The target is a bacterial protein of the phytanoyl-CoA dioxygenase family. The site in question spans several strands and their neighboring loops and helices, mixing hydrophobic surface with charged side chains.

Target sequence: MNEDQKYFFDVTGYLVLEDLLTHDHCEQLVEAINRIAETPVAQLPKGVSYSTPSPNEISVGDLTSADPIFANLIDLPPVIDILKAIINPKLRLEISYARIRRRGYAGLEIHGGGDGVDPIFSYHHFNGQIYSAHTVVAFNLTDVSEEEGGFVCIPGSHKANFSLPLDRRGFKNGKIDTSLLRSVPCKAGSAVIFTEALSHGATPWENDRERVNLFYKYNHAGIKWRNFWPSKEALERMTPSQRSFYSEVGSDPREKRIPHLGR

The binder is a nanobody, which starts as: EVQLVESGGGLVQPGGSLRLSCAASGFIFRDYIMHWVRQAPGKGLEWIGRIWVSGDTDYAPSLKSLVTISRDNSKNTLYLQMNSLRAEDTATYYCVRTGTSDEDFGFPHWGQGTTVTVSS

In silico complex, binder last:
Amino acid sequence: MNEDQKYFFDVTGYLVLEDLLTHDHCEQLVEAINRIAETPVAQLPKGVSYSTPSPNEISVGDLTSADPIFANLIDLPPVIDILKAIINPKLRLEISYARIRRRGYAGLEIHGGGDGVDPIFSYHHFNGQIYSAHTVVAFNLTDVSEEEGGFVCIPGSHKANFSLPLDRRGFKNGKIDTSLLRSVPCKAGSAVIFTEALSHGATPWENDRERVNLFYKYNHAGIKWRNFWPSKEALERMTPSQRSFYSEVGSDPREKRIPHLGR
Amino acid sequence: EVQLVESGGGLVQPGGSLRLSCAASGFIFRDYIMHWVRQAPGKGLEWIGRIWVSGDTDYAPSLKSLVTISRDNSKNTLYLQMNSLRAEDTATYYCVRTGTSDEDFGFPHWGQGTTVTVSS
Repeated sequence: MNEDQKYFFDVTGYLVLEDLLTHDHCEQLVEAINRIAETPVAQLPKGVSYSTPSPNEISVGDLTSADPIFANLIDLPPVIDILKAIINPKLRLEISYARIRRRGYAGLEIHGGGDGVDPIFSYHHFNGQIYSAHTVVAFNLTDVSEEEGGFVCIPGSHKANFSLPLDRRGFKNGKIDTSLLRSVPCKAGSAVIFTEALSHGATPWENDRERVNLFYKYNHAGIKWRNFWPSKEALERMTPSQRSFYSEVGSDPREKRIPHLGR
Repeated sequence: EVQLVESGGGLVQPGGSLRLSCAASGFIFRDYIMHWVRQAPGKGLEWIGRIWVSGDTDYAPSLKSLVTISRDNSKNTLYLQMNSLRAEDTATYYCVRTGTSDEDFGFPHWGQGTTVTVSS
């Protein structure tokens, strides 16, 4: 992570990495997601499922258990270099899932930020280091222009002391202050990295082509939030590096110490 | 622990109206998206609609003119108002909690359901 990236992330709560995946790689990933969503759940690998929260959206997870093509995204060097700088030298992957959004998708209201953030996942600074203990890598498998919408956030809100009022979070009733919002346009093969402390959402989608994203959520090595563990079979298909993101909690709890409290 | 308890079901005549309630506990109700889902006998699950944290709603297109979802955050209660009921609205009705987070790829918390029977 260079100085410009560090300053931008600290000020805004997000960062964009470009050219992580090729066009062909994105197409292969989209194809794999669609195959999962077309397969009866009983025939899917253990821990893999999908749902349709509404007619215009499909969610698919756990991705890294489903196919090595998704496990290969766990440890991308440009992404991991950022995550080590803002989380911890040792990382855990909490969850991976995909979203397919179609014409008529209503959006995801603004959420996160302010005093509603669990303190263990809040954004903070200690001893010259950023600590974003729960950080999202959102891979963009399809293009999204600024006019089309997509990922939206309130820059700087990861440091806000007060939550956005509930009735200001929705896109339908016109009460949201759009001057607070920043749309983050993206090319296929890019990713948005953001702290879960950031106020963010997704705008409604009214285009004929599908919008497809993958979400990989990383934790500090001392944190496990979900009661989920990849199957033995899934772990056996992974490389040693990929498996290391599913290490036991606290496998390296003393990698950093608070200097004034000693060792 | 999350608990969702539906009530207000029963027998109703065609053309009638009914209001279902869902009492929520074990979480900060106002911070969550709430849904209504139904299952007719021998049929699959059908999504009815949802109410967002903001109070905004969206509905299945076929039900949009027939239903209204509302919430009372002071009472931790979700409501489904159904009008002009038809025999095909006979189903078990469930309230469902999801978060506002992108991590939710399903309906992780369900109530036990309340049964509505539309019959003359």

All structures and binding effects described here come from computation, and none has been measured. Residues are numbered sequentially along each chain, without an antibody numbering scheme. Each mutant is compared with its parent sequence, the best design up to that point.

## Mutant 1: positions 102 and 103

With D to E at position 102 and E to S at position 103, the binder is predicted to perform on a par with the parent sequence. In CDR3, D102 forms a salt bridge with target R101, and E103 pairs with target K217 and R226. The longer E102 instead lies against target F121, near the like charge of E196, while S103 has no steady partner. The contacts don't explain why losing those bridges costs so little. Neither substitution is kept.

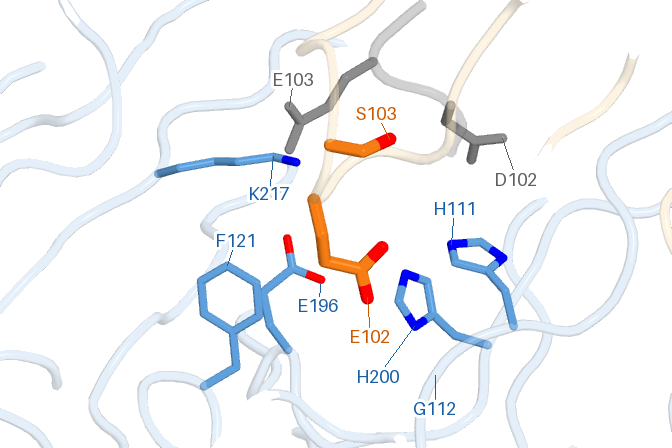
D to E at position 102 and E to S at position 103, with the old binder laid onto the new pose, old side chains gray, new ones orange, and target residues including F121, E196 and K217 blue. In every panel, a dashed line is a polar contact in that particular model; the text counts only contacts that most of the models share.

## Mutant 2: positions 33 and 100

If the binder takes I to W at position 33 and T to P at position 100, its complex is expected to form more readily. In CDR1, I33 only grazes target L108, whereas the broad ring of W33 rests on both L108 and H111. P100 brushes target H111, where threonine has no steady contact, and may stiffen CDR3. Either effect could outweigh the loss of the salt bridge between binder R50 and target E57. Both substitutions carry forward.

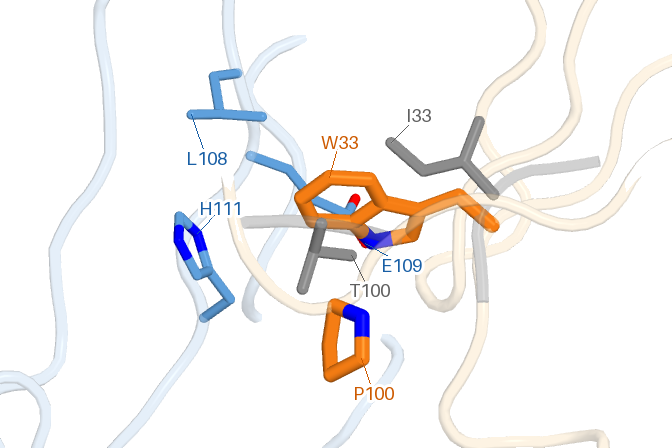
I to W at position 33 and T to P at position 100, beside target L108, E109 and H111.

## Mutant 3: positions 54 and 56

Under S to H at position 54 and D to Q at position 56, predicted affinity drops sharply. In the parent's CDR2, S54 hydrogen bonds to target E109 through both backbone and side chain, and D56 bonds to the backbone of target K172. The mutant cannot be placed reliably, so its contacts are unknown, though histidine may be too bulky to stand in for serine. The parent sequence stays.

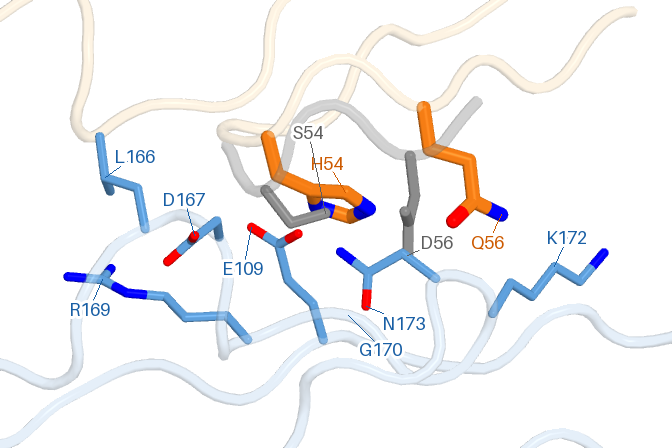
S to H at position 54 and D to Q at position 56, near target E109, K172 and N173.

## Mutant 4: positions 34 and 103

The computed verdict on M to Y at position 34 and E to D at position 103 is essentially unchanged binding. Neither residue at CDR1 position 34 holds a target contact. Shortening the acid at 103 exchanges a salt bridge to target K217 for one to R99, and a hydrogen bond to target H134 for one to Y97. That looks like an even trade, and the substitutions are not kept.

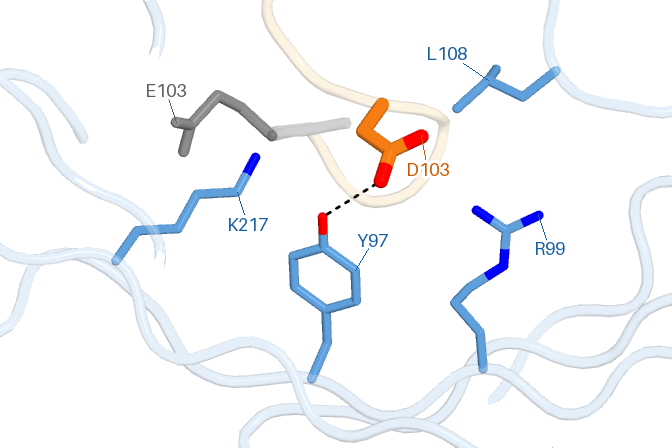
E to D at position 103, with the old binder laid onto the new pose, among target Y97, R99 and K217.

## Mutant 5: positions 33, 53 and 101

The form with W to I at position 33, V to L at position 53 and S to R at position 101 is modelled to perform worse than the parent sequence. I33 gives up most of tryptophan's packing, and L53 in CDR2 trades contact with target L166 for a backbone hydrogen bond to E109. Binder R101 gains a salt bridge to target E196, but D102 loses its backbone bonds to target Y97 and R99. The losses seem to dominate, and the parent stays.

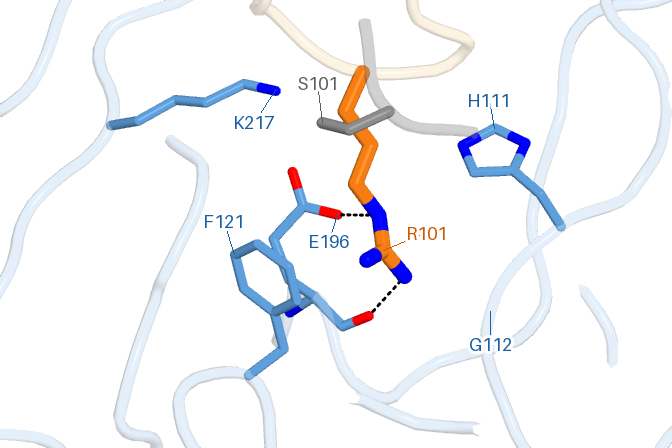
S to R at position 101, with target H111, F121 and E196.

## Mutant 6: positions 52 and 103

After W to T at position 52 and E to F at position 103, the complex is predicted to form far less readily. W52 in CDR2 covers target G107, L108 and E109, while the small threonine reaches only E109. F103 finds target F121 and W225 but cannot replace glutamate's salt bridge to K217. Losing both an aromatic platform and a charge pair may explain the drop. Both substitutions are discarded.

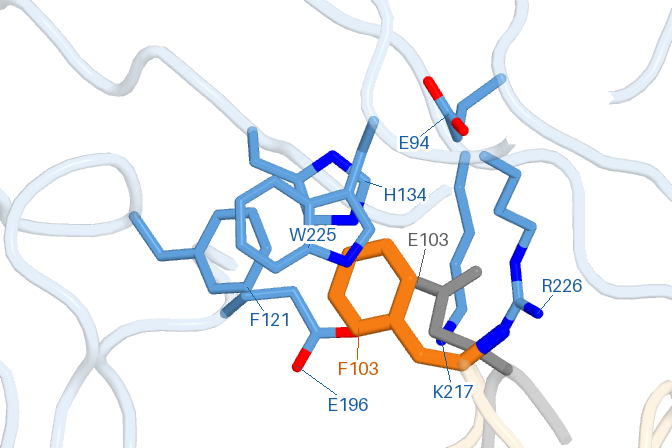
E to F at position 103, amid target F121, E196, K217 and W225.

## Mutant 7: positions 33 and 106

With W to V at position 33 and G to F at position 106, computed affinity goes up. V33 has no steady contact, but where G106 merely skims target S51, F106 lies across target S59, V60, G61 and Y97. Binder R50 also regains its bridge to target E57. Covering this strand surface with a hydrophobic ring plausibly more than repays the missing tryptophan. This becomes the parent sequence.

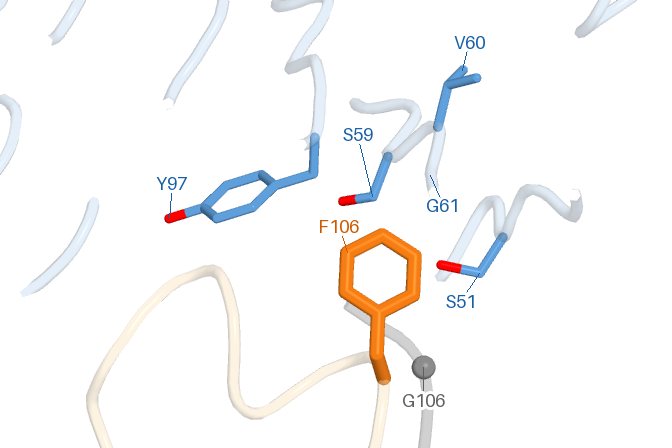
G to F at position 106, against target S59, V60, G61 and Y97.

## Mutant 8: positions 33 and 101

For V to I at position 33 and S to R at position 101, the predicted verdict is about the same binding. Neither valine nor isoleucine engages the target steadily. Arginine turns serine's glancing contacts into packing against target H111 and F121, but approaches the positive charge of target R226, which may cancel the gain. The parent is retained.

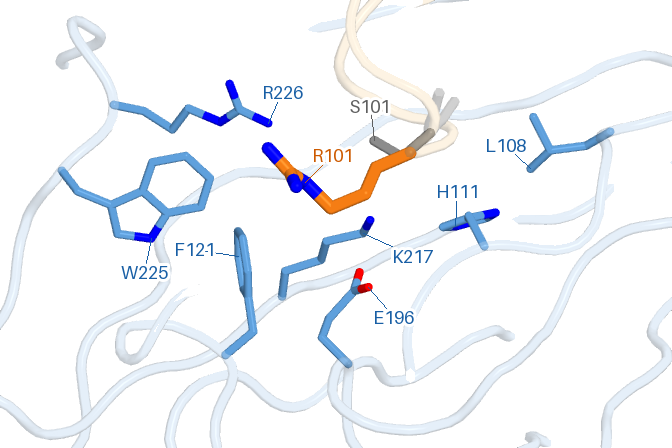
S to R at position 101, near target H111, F121 and R226.

## Mutant 9: positions 57 and 106

The form carrying T to Q at position 57 and F to Y at position 106 is expected to perform far worse than the parent sequence. Q57 in CDR2 keeps threonine's backbone bond to target K172, but Y106 loses phenylalanine's hold on the strands, and the binder shifts. The added hydroxyl may be hard to bury there, although glutamine could share the blame. Neither is carried forward.

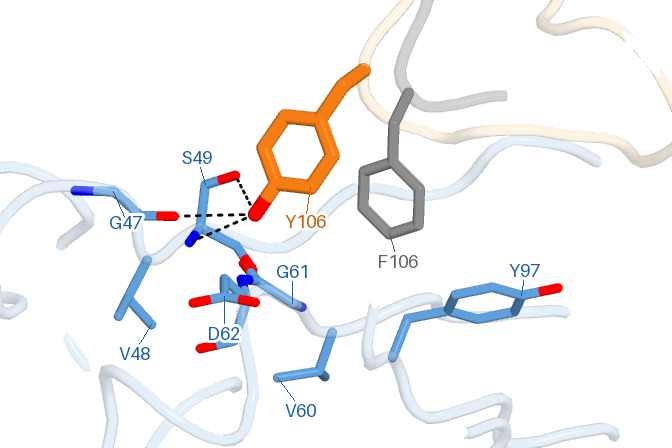
F to Y at position 106, with target V60, G61, D62 and Y97.

## Mutant 10: positions 50, 56 and 58

If CDR2 undergoes R to H at position 50, D to S at position 56 and D to K at position 58, the complex is predicted to form much less readily. In the parent, R50 pairs with target E57, D56 bonds to target K172, and D58 touches target A106. No dependable binding arrangement emerges for the mutant. Histidine probably cannot sustain the salt bridge, and lysine may repel target K172. The parent stands.

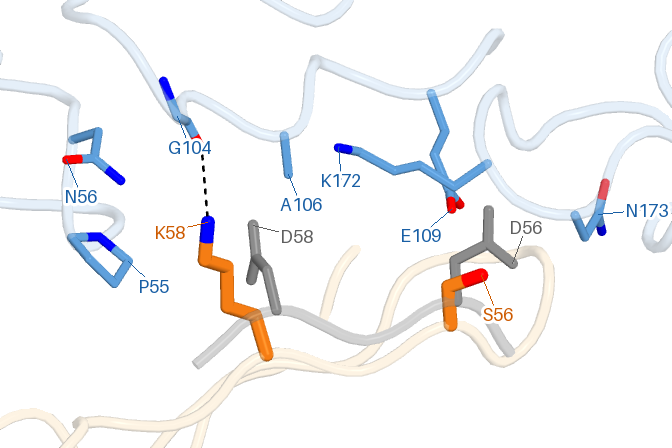
D to S at position 56 and D to K at position 58, beside target A106, E109 and K172.

## Mutant 11: positions 54 and 57

Under S to N at position 54 and T to Q at position 57, modelled affinity falls steeply. The original residues tie CDR2 to target E109 and K172 with hydrogen bonds, and the mutant's placement is too uncertain to say what replaces them. These close backbone contacts may leave little room for larger side chains. Both substitutions are dropped.

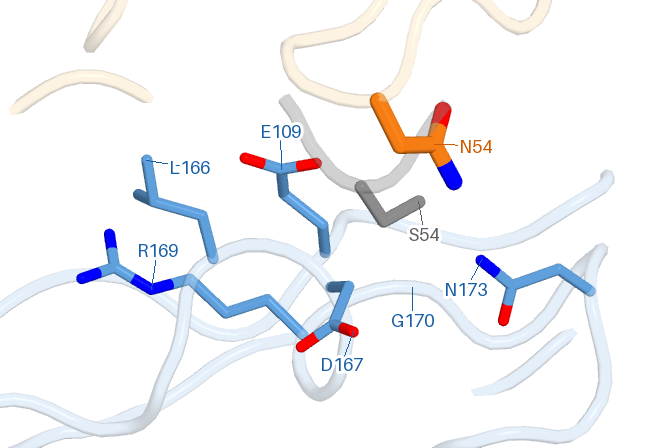
S to N at position 54, near target E109, L166 and R169.

## Mutant 12: positions 31, 56 and 102

The computed verdict on D to Q at position 31, D to F at position 56 and D to G at position 102 is greatly reduced binding. In CDR1, Q31 swaps a faint touch on target L166 for packing against G116. F56 still meets target K172 but loses the hydrogen bond, and G102 forfeits salt bridges to target R99 and R101. The binder shifts, perhaps because two polar anchors go at once. The parent remains.

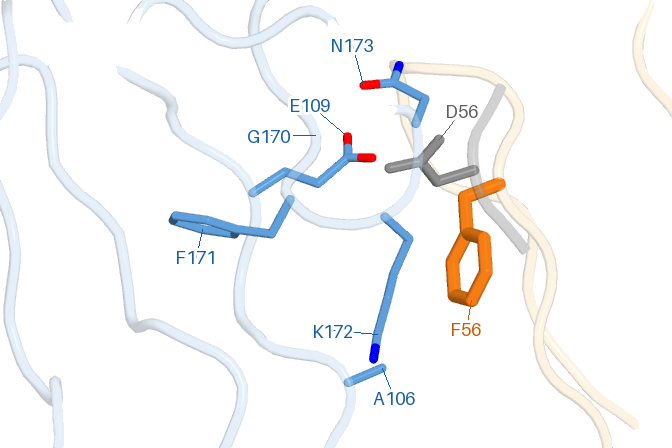
D to F at position 56, with target E109, F171 and K172.

## Mutant 13: positions 56 and 107

With D to Y at position 56 and F to Y at position 107, the binder is predicted to perform worse than the parent sequence. In CDR3, Y107 contacts target I95 and R226 just as phenylalanine does. Y56 still leans on target K172, but the hydrogen bonds from binder positions 56 and 57 to that residue disappear. Position 56 is therefore the likelier cause, and neither substitution is kept.

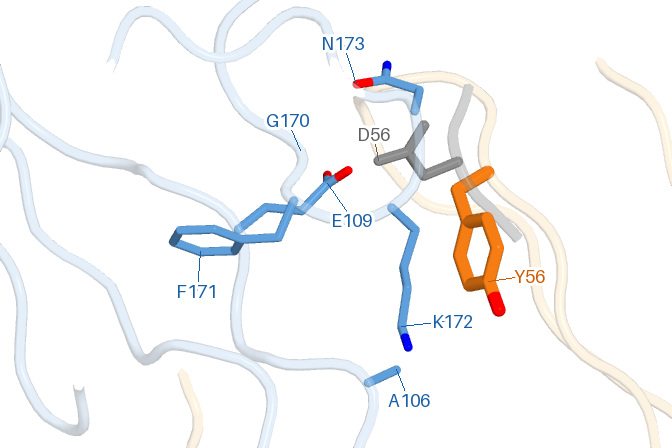
D to Y at position 56, alongside target E109, K172 and N173.

## Mutant 14: positions 101, 106 and 107

Given S to R at position 101, F to L at position 106 and F to W at position 107, the complex is expected to form more readily. Binder R101 reaches beyond serine's light contacts to target F121 and W225. L106 still covers target S59, V60 and G61, though no longer Y97, and W107 keeps target I95 while leaving R226. Elsewhere, binder R50 gains a hydrogen bond to target S54. The benefit may lie in the combined fit, and all three substitutions are kept.

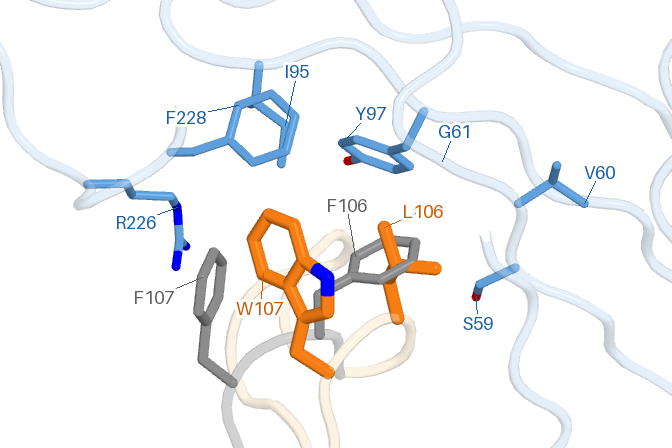
F to L at position 106 and F to W at position 107, with target S59, V60, G61 and I95.

## What the target wants

Mutant 14 is the best design overall, with far better predicted binding than the start. It differs from the start at V33, P100, R101, L106 and W107.

Final sequence: EVQLVESGGGLVQPGGSLRLSCAASGFIFRDYVMHWVRQAPGKGLEWIGRIWVSGDTDYAPSLKSLVTISRDNSKNTLYLQMNSLRAEDTATYYCVRTGPRDEDFLWPHWGQGTTVTVSS

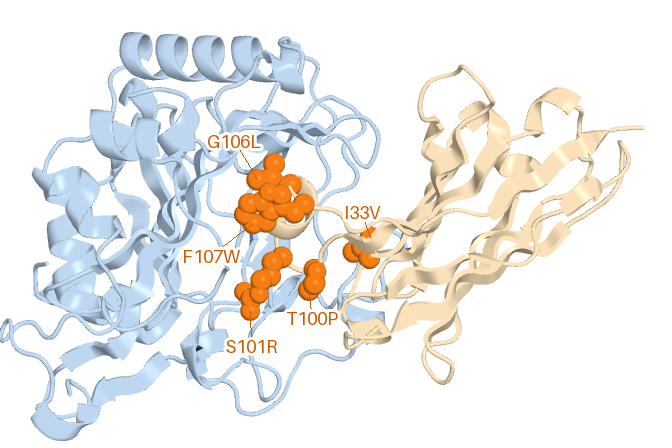
The whole final complex, with the target pale blue, the binder pale orange and side chains that differ from the start as orange spheres.

The predictions favor a CDR2 that keeps R50 opposite target E57, a broad aromatic at 52 over target L108 and E109, and compact polar residues at 54, 56 and 57 facing target E109, K172 and N173. In CDR3, they favor leucine or phenylalanine at 106 on the strand surface and an aromatic at 107 against target I95. Acids at 102 and 103 complement the target's R99, R101, K217 and R226, although some changes there are tolerated. Proline at 100 is present in every improved design, while the value of arginine at 101 or bulk at 33 appears to depend on context.

Because every mutant combines substitutions, the warnings are inferences. The predictions argue against enlarging binder positions 54 or 57, replacing D56, shrinking W52, disturbing the CDR2 charges, or placing glycine at 102, phenylalanine at 103 or tyrosine at 106.